# Antibody Fv design against diphthamide biosynthesis protein 3

The target is diphthamide biosynthesis protein 3, from Dikarya: MPVSYYDEIELEDMSYDEEKDLFHYPCPCGDRFEITRSQLKDAEDVARCPSCSLIIRVVFDPIDFEDDDEPPRNTVDTSSNSVVAAAA

The starting Fv, numbered sequentially along each chain: VH: EVQLVESGGGLVQPGGSLRLSCAASGYTIRDDWTHWVRQAPGKGLEWVARVLALKGETSYNQKFKGRFTLSVDNSKNTAYLQMNSLRAEDTAVYYCARGKLDWWGQGTLVTVSS VL: DIQMTQSPSSLSASVGDRVTITCRSSQSIDDIDLASVLHWYQQKPGKAPKLLIYTTSKLQSGVPSRFSGSGSGTDFTLTISSLQPEDFATYFCSQQNIYSTTFGQGTKVEIK

Structure prediction before any mutation:
């Protein structure tokens, strides 16, 4: 048991910051745990506090992020990068 | 802008009770820690307690031995400190503050005296 | 609880002086199990405290760059590089962790 999460938090209980494209949750140190959309898309489930050593485990459904991985550069077809969206 | 406004202070006799209010504006009080910190006249700062209403988490300075209780009414965007069995040494200005104590109200004076 | 002890309790200084205030904790702030974070506050008479430095050394928005913080372990320092008239106040250190917040007793900086 060397890794100790402060808590396990459902993603639905976290707040979203549109400017930074990240989800956050209050830390007992006064700052906030943060995890980016990119991290969630990469299947990372640890949100970290930038001010202290605490971490939380983020509970989320990976399917919610499977089709957000790459916006099209000069094309309209994002489904070539998001097979799941085409299956839906 | 973020603002915190304390109210409910006043004169109370020893053994009495008082409820302080911390009305927040400019953010949703449920989504961050709210602290109470007090300062006796001419003395330093003493942390009383904190609450995170989102998960119902509280933490108290053990000095107060359950005499003080925090609560939050999300519909009013307001935190409360219920103080019971008050003593003369509880005389202080009581502040509420947010997060890493980076936003403070102006305080409300509680005087416990016969 | 982590006890915070400030030194000195008071000092007298002139405008332009370099002022150093120290804060010592009863346990290491670097103890990973507690996740302690150290902050510095300024308080003027009749006013609420104002955050100056957070996380040992990070300057709060709107705070002049003459304020700085440093330290690790149990020993921390607030420095005012060139004291200004508006800096005469009482200064507090604090720690905040998973259990509690505690404050130093304060350091009063007075005009000489």
């Amino acid at each position: 048991m060397p890794v100790s999460y402060y808590d396990e938090i459902e993603l639905e209980d976290m707040s979203y910051d549109e400017e930074k494209d990240l989800f956050h949750y209050p830390c007992p140190c006064g700052d906030r745990f943060e995890i980016t959309r990119s991290q969630l898309k990469d299947a990372e489930d640890v949100a970290r506090c930038p001010s202290c050593s605490l971490i939380i485990r983020v509970v989320f459904d990976p399917i919610d992020f499977e089709d957000d991985d790459e916006p099209p550069r000069n094309t309209v077809d994002t489904s070539s990068n998001s097979v799941v969206a085409a299956a839906a | 802008e973020v603002q915190l406004v304390e109210s409910g202070g006043g004169l109370v006799q020893p053994g009495g009770s008082l409820r302080l209010s911390c009305a927040a504006s400019g953010y949703t009080i449920r989504d961050d820690w709210t602290h109470w910190v007090r300062q006796a006249p001419g003395k330093g700062l003493e942390w009383v307690a904190r609450v995170l209403a989102l998960k119902g988490e509280t933490s108290y300075n053990q000095k107060f031995k359950g005499r003080f209780t925090l609560s939050v009414d999300n519909s009013k965007n307001t935190a409360y400190l219920q103080m019971n069995s008050l003593r003369a040494e509880d005389t202080a200005v009581y502040y509420c503050a947010r997060g890493k104590l980076d936003w403070w109200g102006q305080g409300t004076l509680v005087t416990v005296s016969s | 609880d982590i006890q915070m002890t400030q030194s000195p309790s008071s000092l007298s200084a002139s405008v332009g002086d370099r002022v150093t205030i120290t804060c010592r904790s009863s346990q290491s702030i670097d103890d990973i199990d507690l996740a302690s974070v150290l902050h510095w506050y300024q308080q003027k008479p009749g006013k609420a405290p104002k955050l100056l430095i957070y996380t040992t050394s990070k300057l709060q928005s709107g705070v002049p760059s003459r304020f700085s913080g440093s330290g690790s372990g149990t020993d921390f320092t607030l420095t005012i590089s060139s004291l200004q008239p508006e800096d005469f106040a009482t200064y507090f250190c604090s720690q905040q962790n998973i259990y509690s917040t505690t404050f130093g007793q304060g350091t009063k900086v007075e005009i000489k």

All structures and binding outcomes here come from prediction, and none has been measured.

## Trial 1: heavy-chain D32E

Heavy-chain Asp32, in CDR-H1, only grazes target Pro26. With the D32E swap, predicted affinity is higher, and this design becomes the parent sequence.

Glu32 itself just brushes target His24, but the Fv settles into a different pose. Heavy-chain Lys55 gains a salt bridge to target Asp7, while heavy-chain Glu57 no longer sits close to that like charge. Heavy-chain Trp33 now packs against target Gly30, and heavy-chain Lys100 forms a backbone hydrogen bond with it. Heavy-chain Leu52 loses target Tyr25, and light-chain Gln96 loses its hydrogen bond to target Pro28. The benefit probably comes from the overall rearrangement, especially the better charge pairing around Asp7.

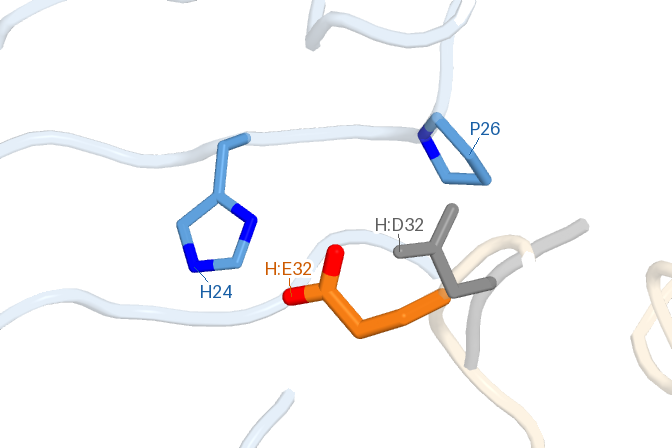
Heavy-chain D32E beside target His24 and Pro26, with the old side chain in gray, the new one in orange and target residues in blue. In every panel, a dashed line is a polar contact in that particular model; the text goes by what most predictions agree on, which may be fewer bonds.

## Trial 2: heavy-chain R50W

In CDR-H2, heavy-chain Arg50 donates a hydrogen bond to the backbone of target Pro28. The R50W design is less likely to bind, by the model, so the parent sequence stays.

Trp50 finds no lasting contact, and the pose moves. Heavy-chain Trp33 picks up packing against target Pro26 and Cys27, but the salt bridge from heavy-chain Lys55 to target Asp7 breaks. A rigid ring probably cannot reach the backbone carbonyl the way a long, flexible arginine does.

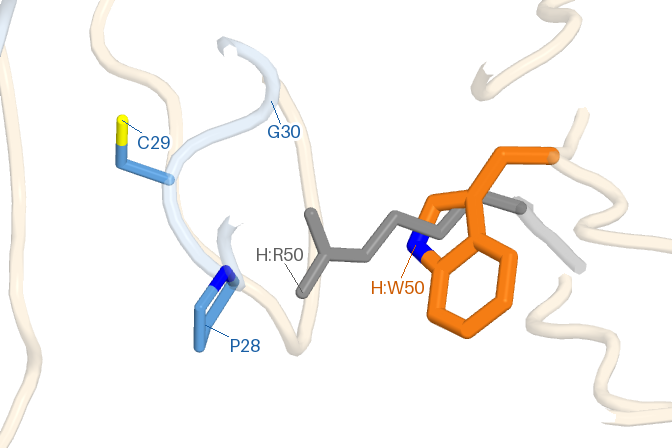
Heavy-chain R50W with target Pro28, Cys29 and Gly30.

## Trial 3: heavy-chain K55S

Heavy-chain Lys55, also in CDR-H2, forms the salt bridge with target Asp7. K55S is predicted to weaken binding sharply and is not kept.

Ser55 has no stable contact with the target. Serine is short and uncharged, so the loss suggests that this position needs both reach and a positive charge to engage Asp7.

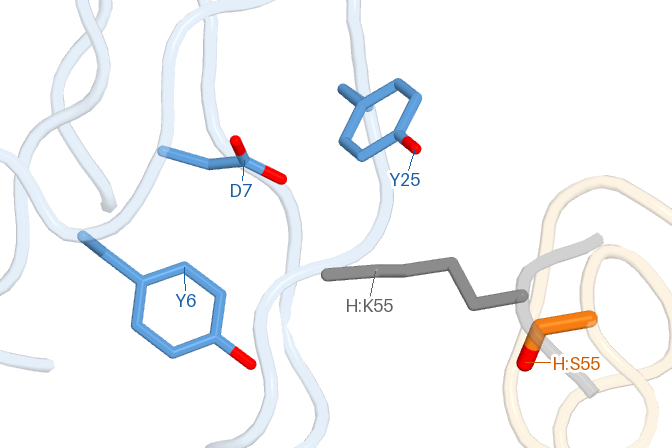
Heavy-chain K55S with target Tyr6, Asp7 and Tyr25.

## Trial 4: heavy-chain L52F

Heavy-chain Leu52 rests against target Pro26 from CDR-H2. The L52F swap is computed to be strongly unfavorable, and the parent sequence is unchanged.

Phe52 touches both target Tyr25 and Pro26, but the pose shifts. Heavy-chain Leu54 comes off Pro26, and heavy-chain Trp33 comes off target Gly30. Like charges also approach each other: heavy-chain Glu57 nears target Asp7, and heavy-chain Arg98 nears target Arg32. The ring seems to fit this spot less well than leucine, gaining contact at its neighbors' expense.

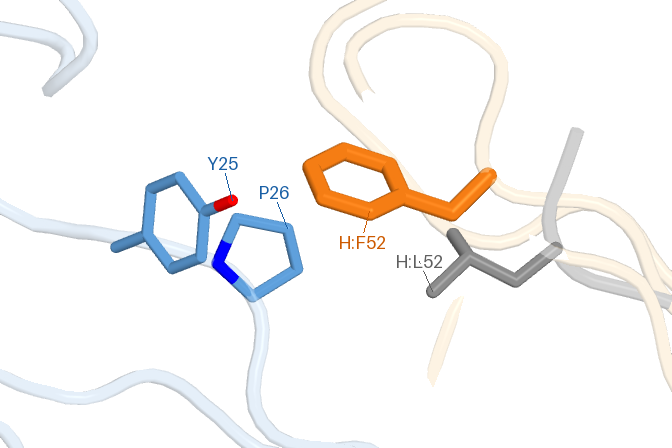
Heavy-chain L52F with target Tyr25 and Pro26.

## Trial 5: heavy-chain G99L

Heavy-chain Gly99, in CDR-H3, makes only glancing contact with target Gly30. Predicted affinity is lower with G99L, which is set aside.

Leu99 packs against target Asp31 and Arg32, and the pose changes. A hydrocarbon side chain offers these charged residues no polar partner. The loop may also depend on glycine's small size or backbone freedom.

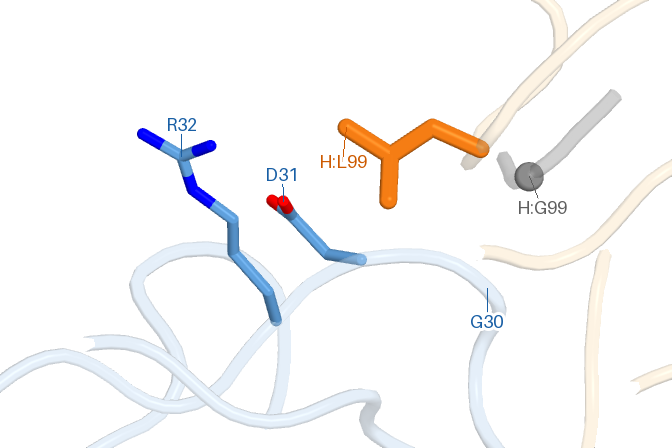
Heavy-chain G99L with target Gly30, Asp31 and Arg32.

## Trial 6: heavy-chain L52P

L52P replaces the heavy-chain leucine that lies against target Pro26. By the model, the result is far less likely to bind, so Leu52 stays.

Pro52 does not hold any contact with the target. Heavy-chain Ala53 takes up packing on Pro26, but heavy-chain Leu54 loses it, and light-chain Thr55 loses its hydrogen bond to the backbone of target Ser51. Proline has less reach than leucine and constrains the backbone, which probably spoils the fit of CDR-H2.

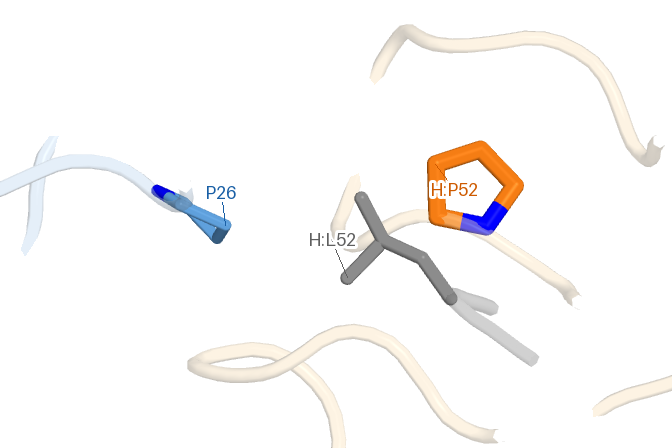
Heavy-chain L52P with target Pro26.

## Trial 7: heavy-chain K55R

Heavy-chain Lys55 pairs with target Asp7, and K55R exchanges it for the other long, basic residue. The swap is predicted to be beneficial and joins D32E in the parent sequence.

Arg55 keeps the salt bridge to Asp7, and it also hydrogen-bonds to and packs against target Tyr25. Its flat guanidinium group has several hydrogen-bond donors, which likely lets it serve the acid and the tyrosine at once.

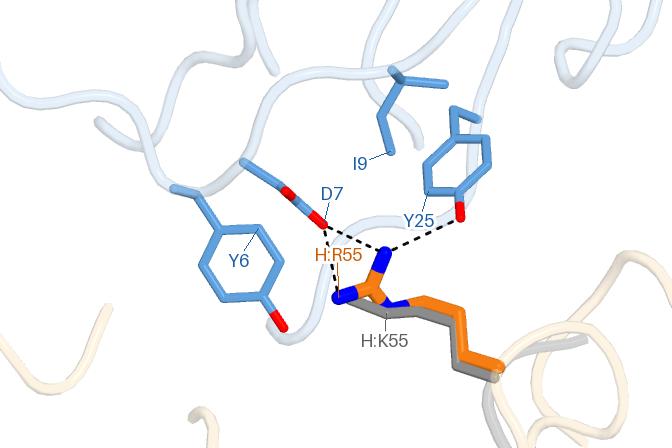
Heavy-chain K55R with target Tyr6, Asp7, Ile9 and Tyr25.

## Trial 8: heavy-chain G99T

G99T puts a small, branched, polar residue where heavy-chain Gly99 skims target Gly30. It is computed to be unfavorable and is not carried forward.

Like leucine, Thr99 lies against target Asp31 and Arg32. Heavy-chain Asp31 also gains a hydrogen bond to target Ser15, so the added contacts do not explain the decline. Since both polar and nonpolar replacements fare worse, glycine's compactness or flexibility may be what matters.

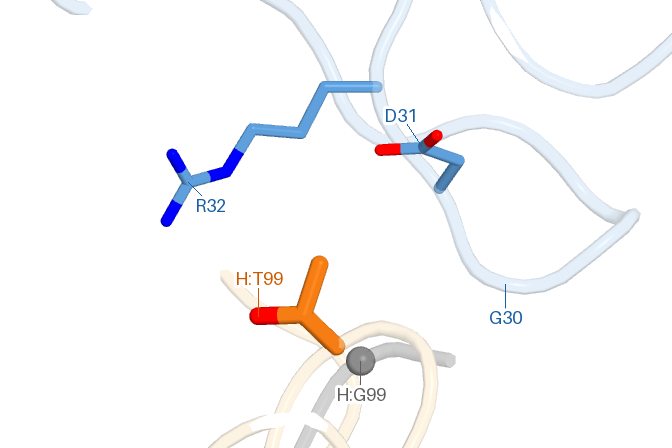
Heavy-chain G99T with target Gly30, Asp31 and Arg32.

## Trial 9: heavy-chain E57D

Heavy-chain Glu57, in CDR-H2, is only marginally in contact with target Tyr6. The model predicts that E57D weakens binding, and the parent sequence keeps glutamate.

Asp57 has the same charge on a shorter side chain and makes no persistent contact. Reach toward Tyr6 may matter, though so faint a contact is a thin explanation.

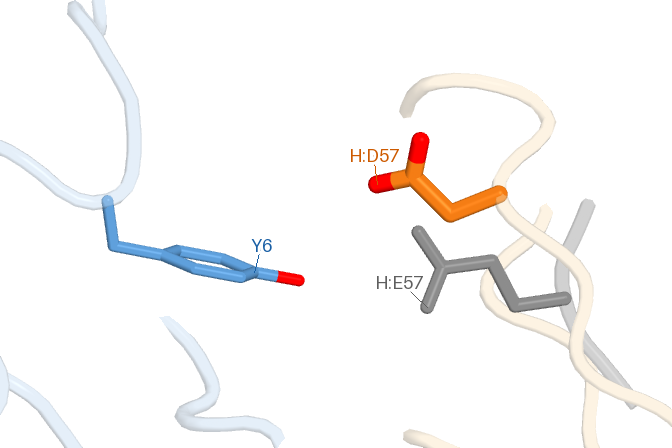
Heavy-chain E57D with target Tyr6.

## Trial 10: heavy-chain W33I

From CDR-H1, heavy-chain Trp33 hydrogen-bonds to the backbone of target Cys27 and packs against target Pro28 and Gly30. Predicted affinity is much lower after W33I, so the swap is dropped.

Ile33 retains only the Pro28 packing. Heavy-chain Arg50 loses its hydrogen bond to Pro28, heavy-chain Arg55 loses its hydrogen bond to target Tyr25, and heavy-chain Leu54 leaves target Pro26. New contacts with target Glu8, Asp13 and Ser15 do not compensate. Tryptophan's broad ring and NH donor probably anchor this stretch of the target for the surrounding binder residues.

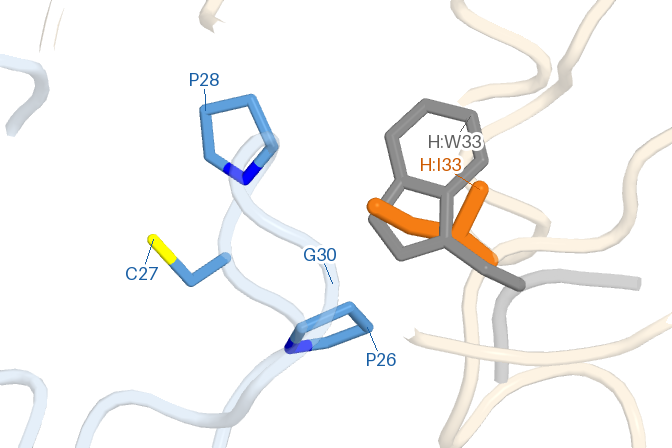
Heavy-chain W33I with target Pro26, Cys27, Pro28 and Gly30.

## Trial 11: light-chain I32V

Light-chain Ile32, in CDR-L1, touches target Ser53 in the starting design but has no consistent contact in the parent sequence. I32V is predicted to be neutral and is not adopted.

Val32 likewise stays clear of the target. Trimming a methyl group from a side chain that is not engaged would be expected to change little.

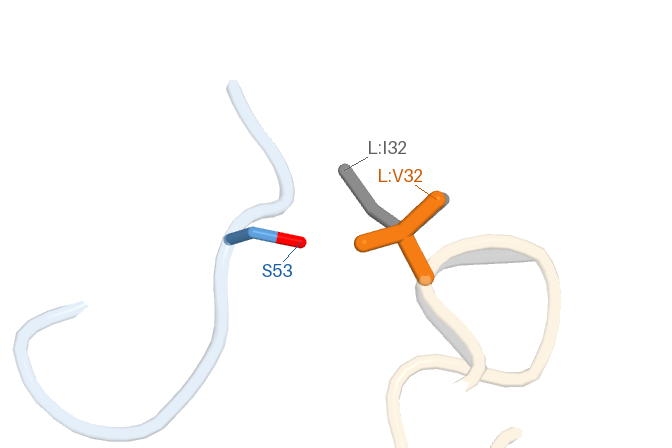
Light-chain I32V with target Ser53.

## Trial 12: heavy-chain D31V

Heavy-chain Asp31, in CDR-H1, lightly brushes target Ser15 and Pro26. With D31V, predicted affinity is about the same, and the parent sequence stands.

Val31 makes the same faint contacts. Exchanging an acid for a hydrophobic residue with so little effect suggests that this position is peripheral.

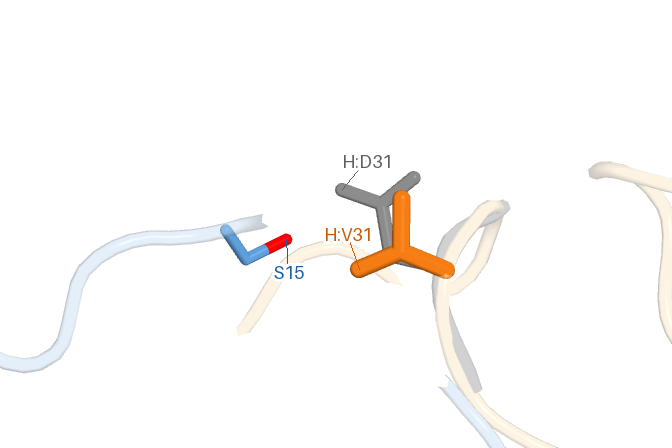
Heavy-chain D31V with target Ser15.

## Trial 13: heavy-chain R55Y

Heavy-chain Arg55 bridges to target Asp7 while hydrogen-bonding to and lying against target Tyr25. R55Y is predicted to be highly deleterious, and arginine remains.

Tyr55 keeps the packing on Tyr25 but neither polar interaction. A salt bridge that the parent sequence makes between heavy-chain Glu32 and target Arg32 also disappears. Together with the serine result, this points to positive charge as the main requirement at position 55, with packing alone a poor substitute.

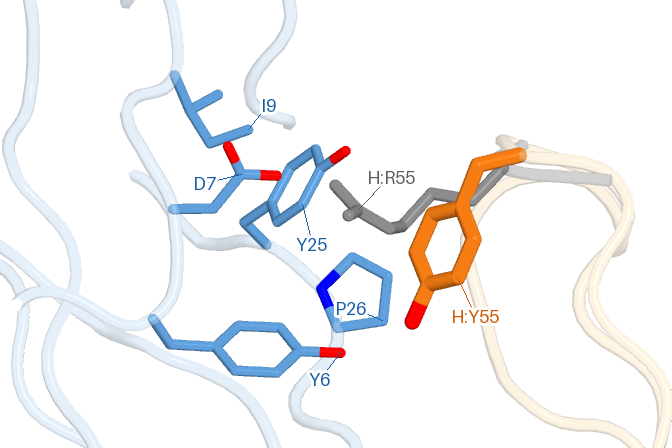
Heavy-chain R55Y with target Tyr6, Asp7, Ile9, Tyr25 and Pro26.

## Trial 14: heavy-chain L52R

L52R introduces a long, charged side chain where heavy-chain Leu52 meets target Pro26. The design is much less likely to bind, by the model, and does not replace the parent sequence.

Arg52 looks well connected, with hydrogen bonds to target Tyr6 and the Pro26 backbone and packing against Tyr25 and Pro26. However, the pose shifts, separating heavy-chain Glu32 from target Arg32 and heavy-chain Trp33 from target Gly30. Heavy-chain Leu54 loses Pro26, as it does with phenylalanine and proline at position 52. Leucine's size and shape appear to let its neighbors sit properly.

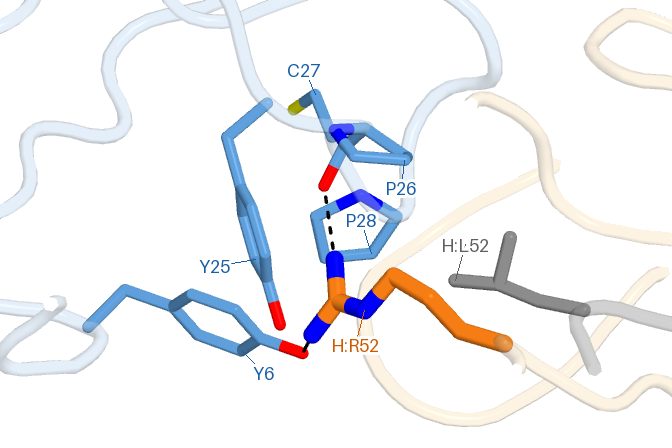
Heavy-chain L52R with target Tyr6, Tyr25, Pro26, Cys27 and Pro28.

## Trial 15: heavy-chain R50M

Heavy-chain Arg50 hydrogen-bonds to the backbone of target Pro28, and R50M substitutes a flexible, uncharged side chain. The swap is computed to be very unfavorable and is discarded.

Met50 makes no sustained contact. Heavy-chain Trp33 loses target Gly30, although light-chain Gln96 gains packing on target Cys29. Methionine cannot donate a side-chain hydrogen bond, and tryptophan also fails to make one here, so arginine's link to the backbone is the likely missing piece in both.

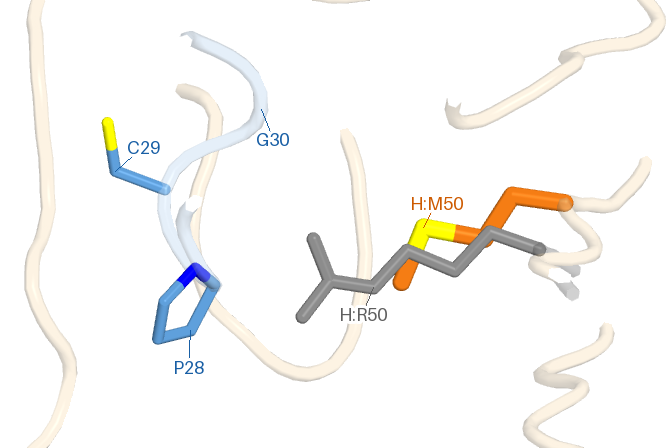
Heavy-chain R50M with target Pro28, Cys29 and Gly30.

## Final design

The best design carries heavy-chain D32E + K55R: VH: EVQLVESGGGLVQPGGSLRLSCAASGYTIRDEWTHWVRQAPGKGLEWVARVLALRGETSYNQKFKGRFTLSVDNSKNTAYLQMNSLRAEDTAVYYCARGKLDWWGQGTLVTVSS VL: DIQMTQSPSSLSASVGDRVTITCRSSQSIDDIDLASVLHWYQQKPGKAPKLLIYTTSKLQSGVPSRFSGSGSGTDFTLTISSLQPEDFATYFCSQQNIYSTTFGQGTKVEIK

It is far more likely to bind than the starting Fv, by the model, though confidence in the predicted interface is only moderate.

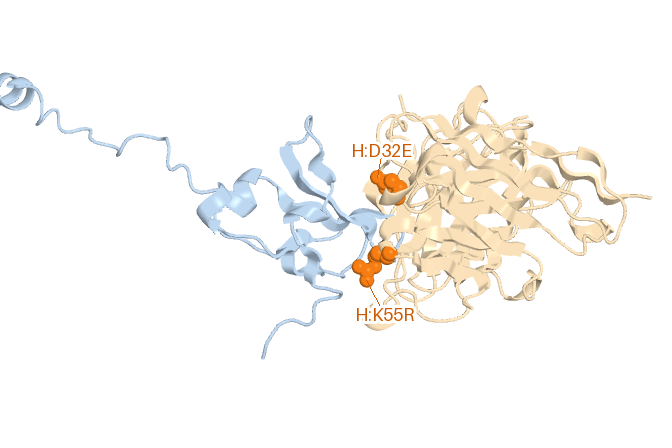
The whole final complex, with the target in pale blue, the binder in pale orange and side chains that differ from the start as orange spheres.

## What this target wants from a binder

The predictions favor a heavy chain fitted closely to the target stretch from Tyr25 to Arg32. Heavy-chain Trp33 supplies a broad ring and a hydrogen bond to the Cys27 backbone, and Arg50 supplies a long donor for the Pro28 backbone. A medium-sized aliphatic residue, leucine, suits Pro26 at position 52, alongside Leu54. Position 55 needs a positive charge for target Asp7, preferably arginine, which also engages Tyr25. Glutamate is favored over aspartate at heavy-chain positions 32 and 57, and in the final model Glu32 pairs with target Arg32.

Heavy-chain Lys100 pairs with target Asp31. Light-chain Ala35, Val37, Thr55 and Lys58 cover the target loop from Pro50 to Leu54, and light-chain Ile98 meets Pro28. These positions are not varied, so their preferences remain open. Heavy-chain 31 and light-chain 32 each tolerate valine without predicted gain.

The predictions argue against removing the charge at heavy-chain 55, replacing the donors at 33 or 50, reshaping Leu52, or adding a side chain at Gly99. Above all, they favor preserving the existing fit over adding contacts that displace it.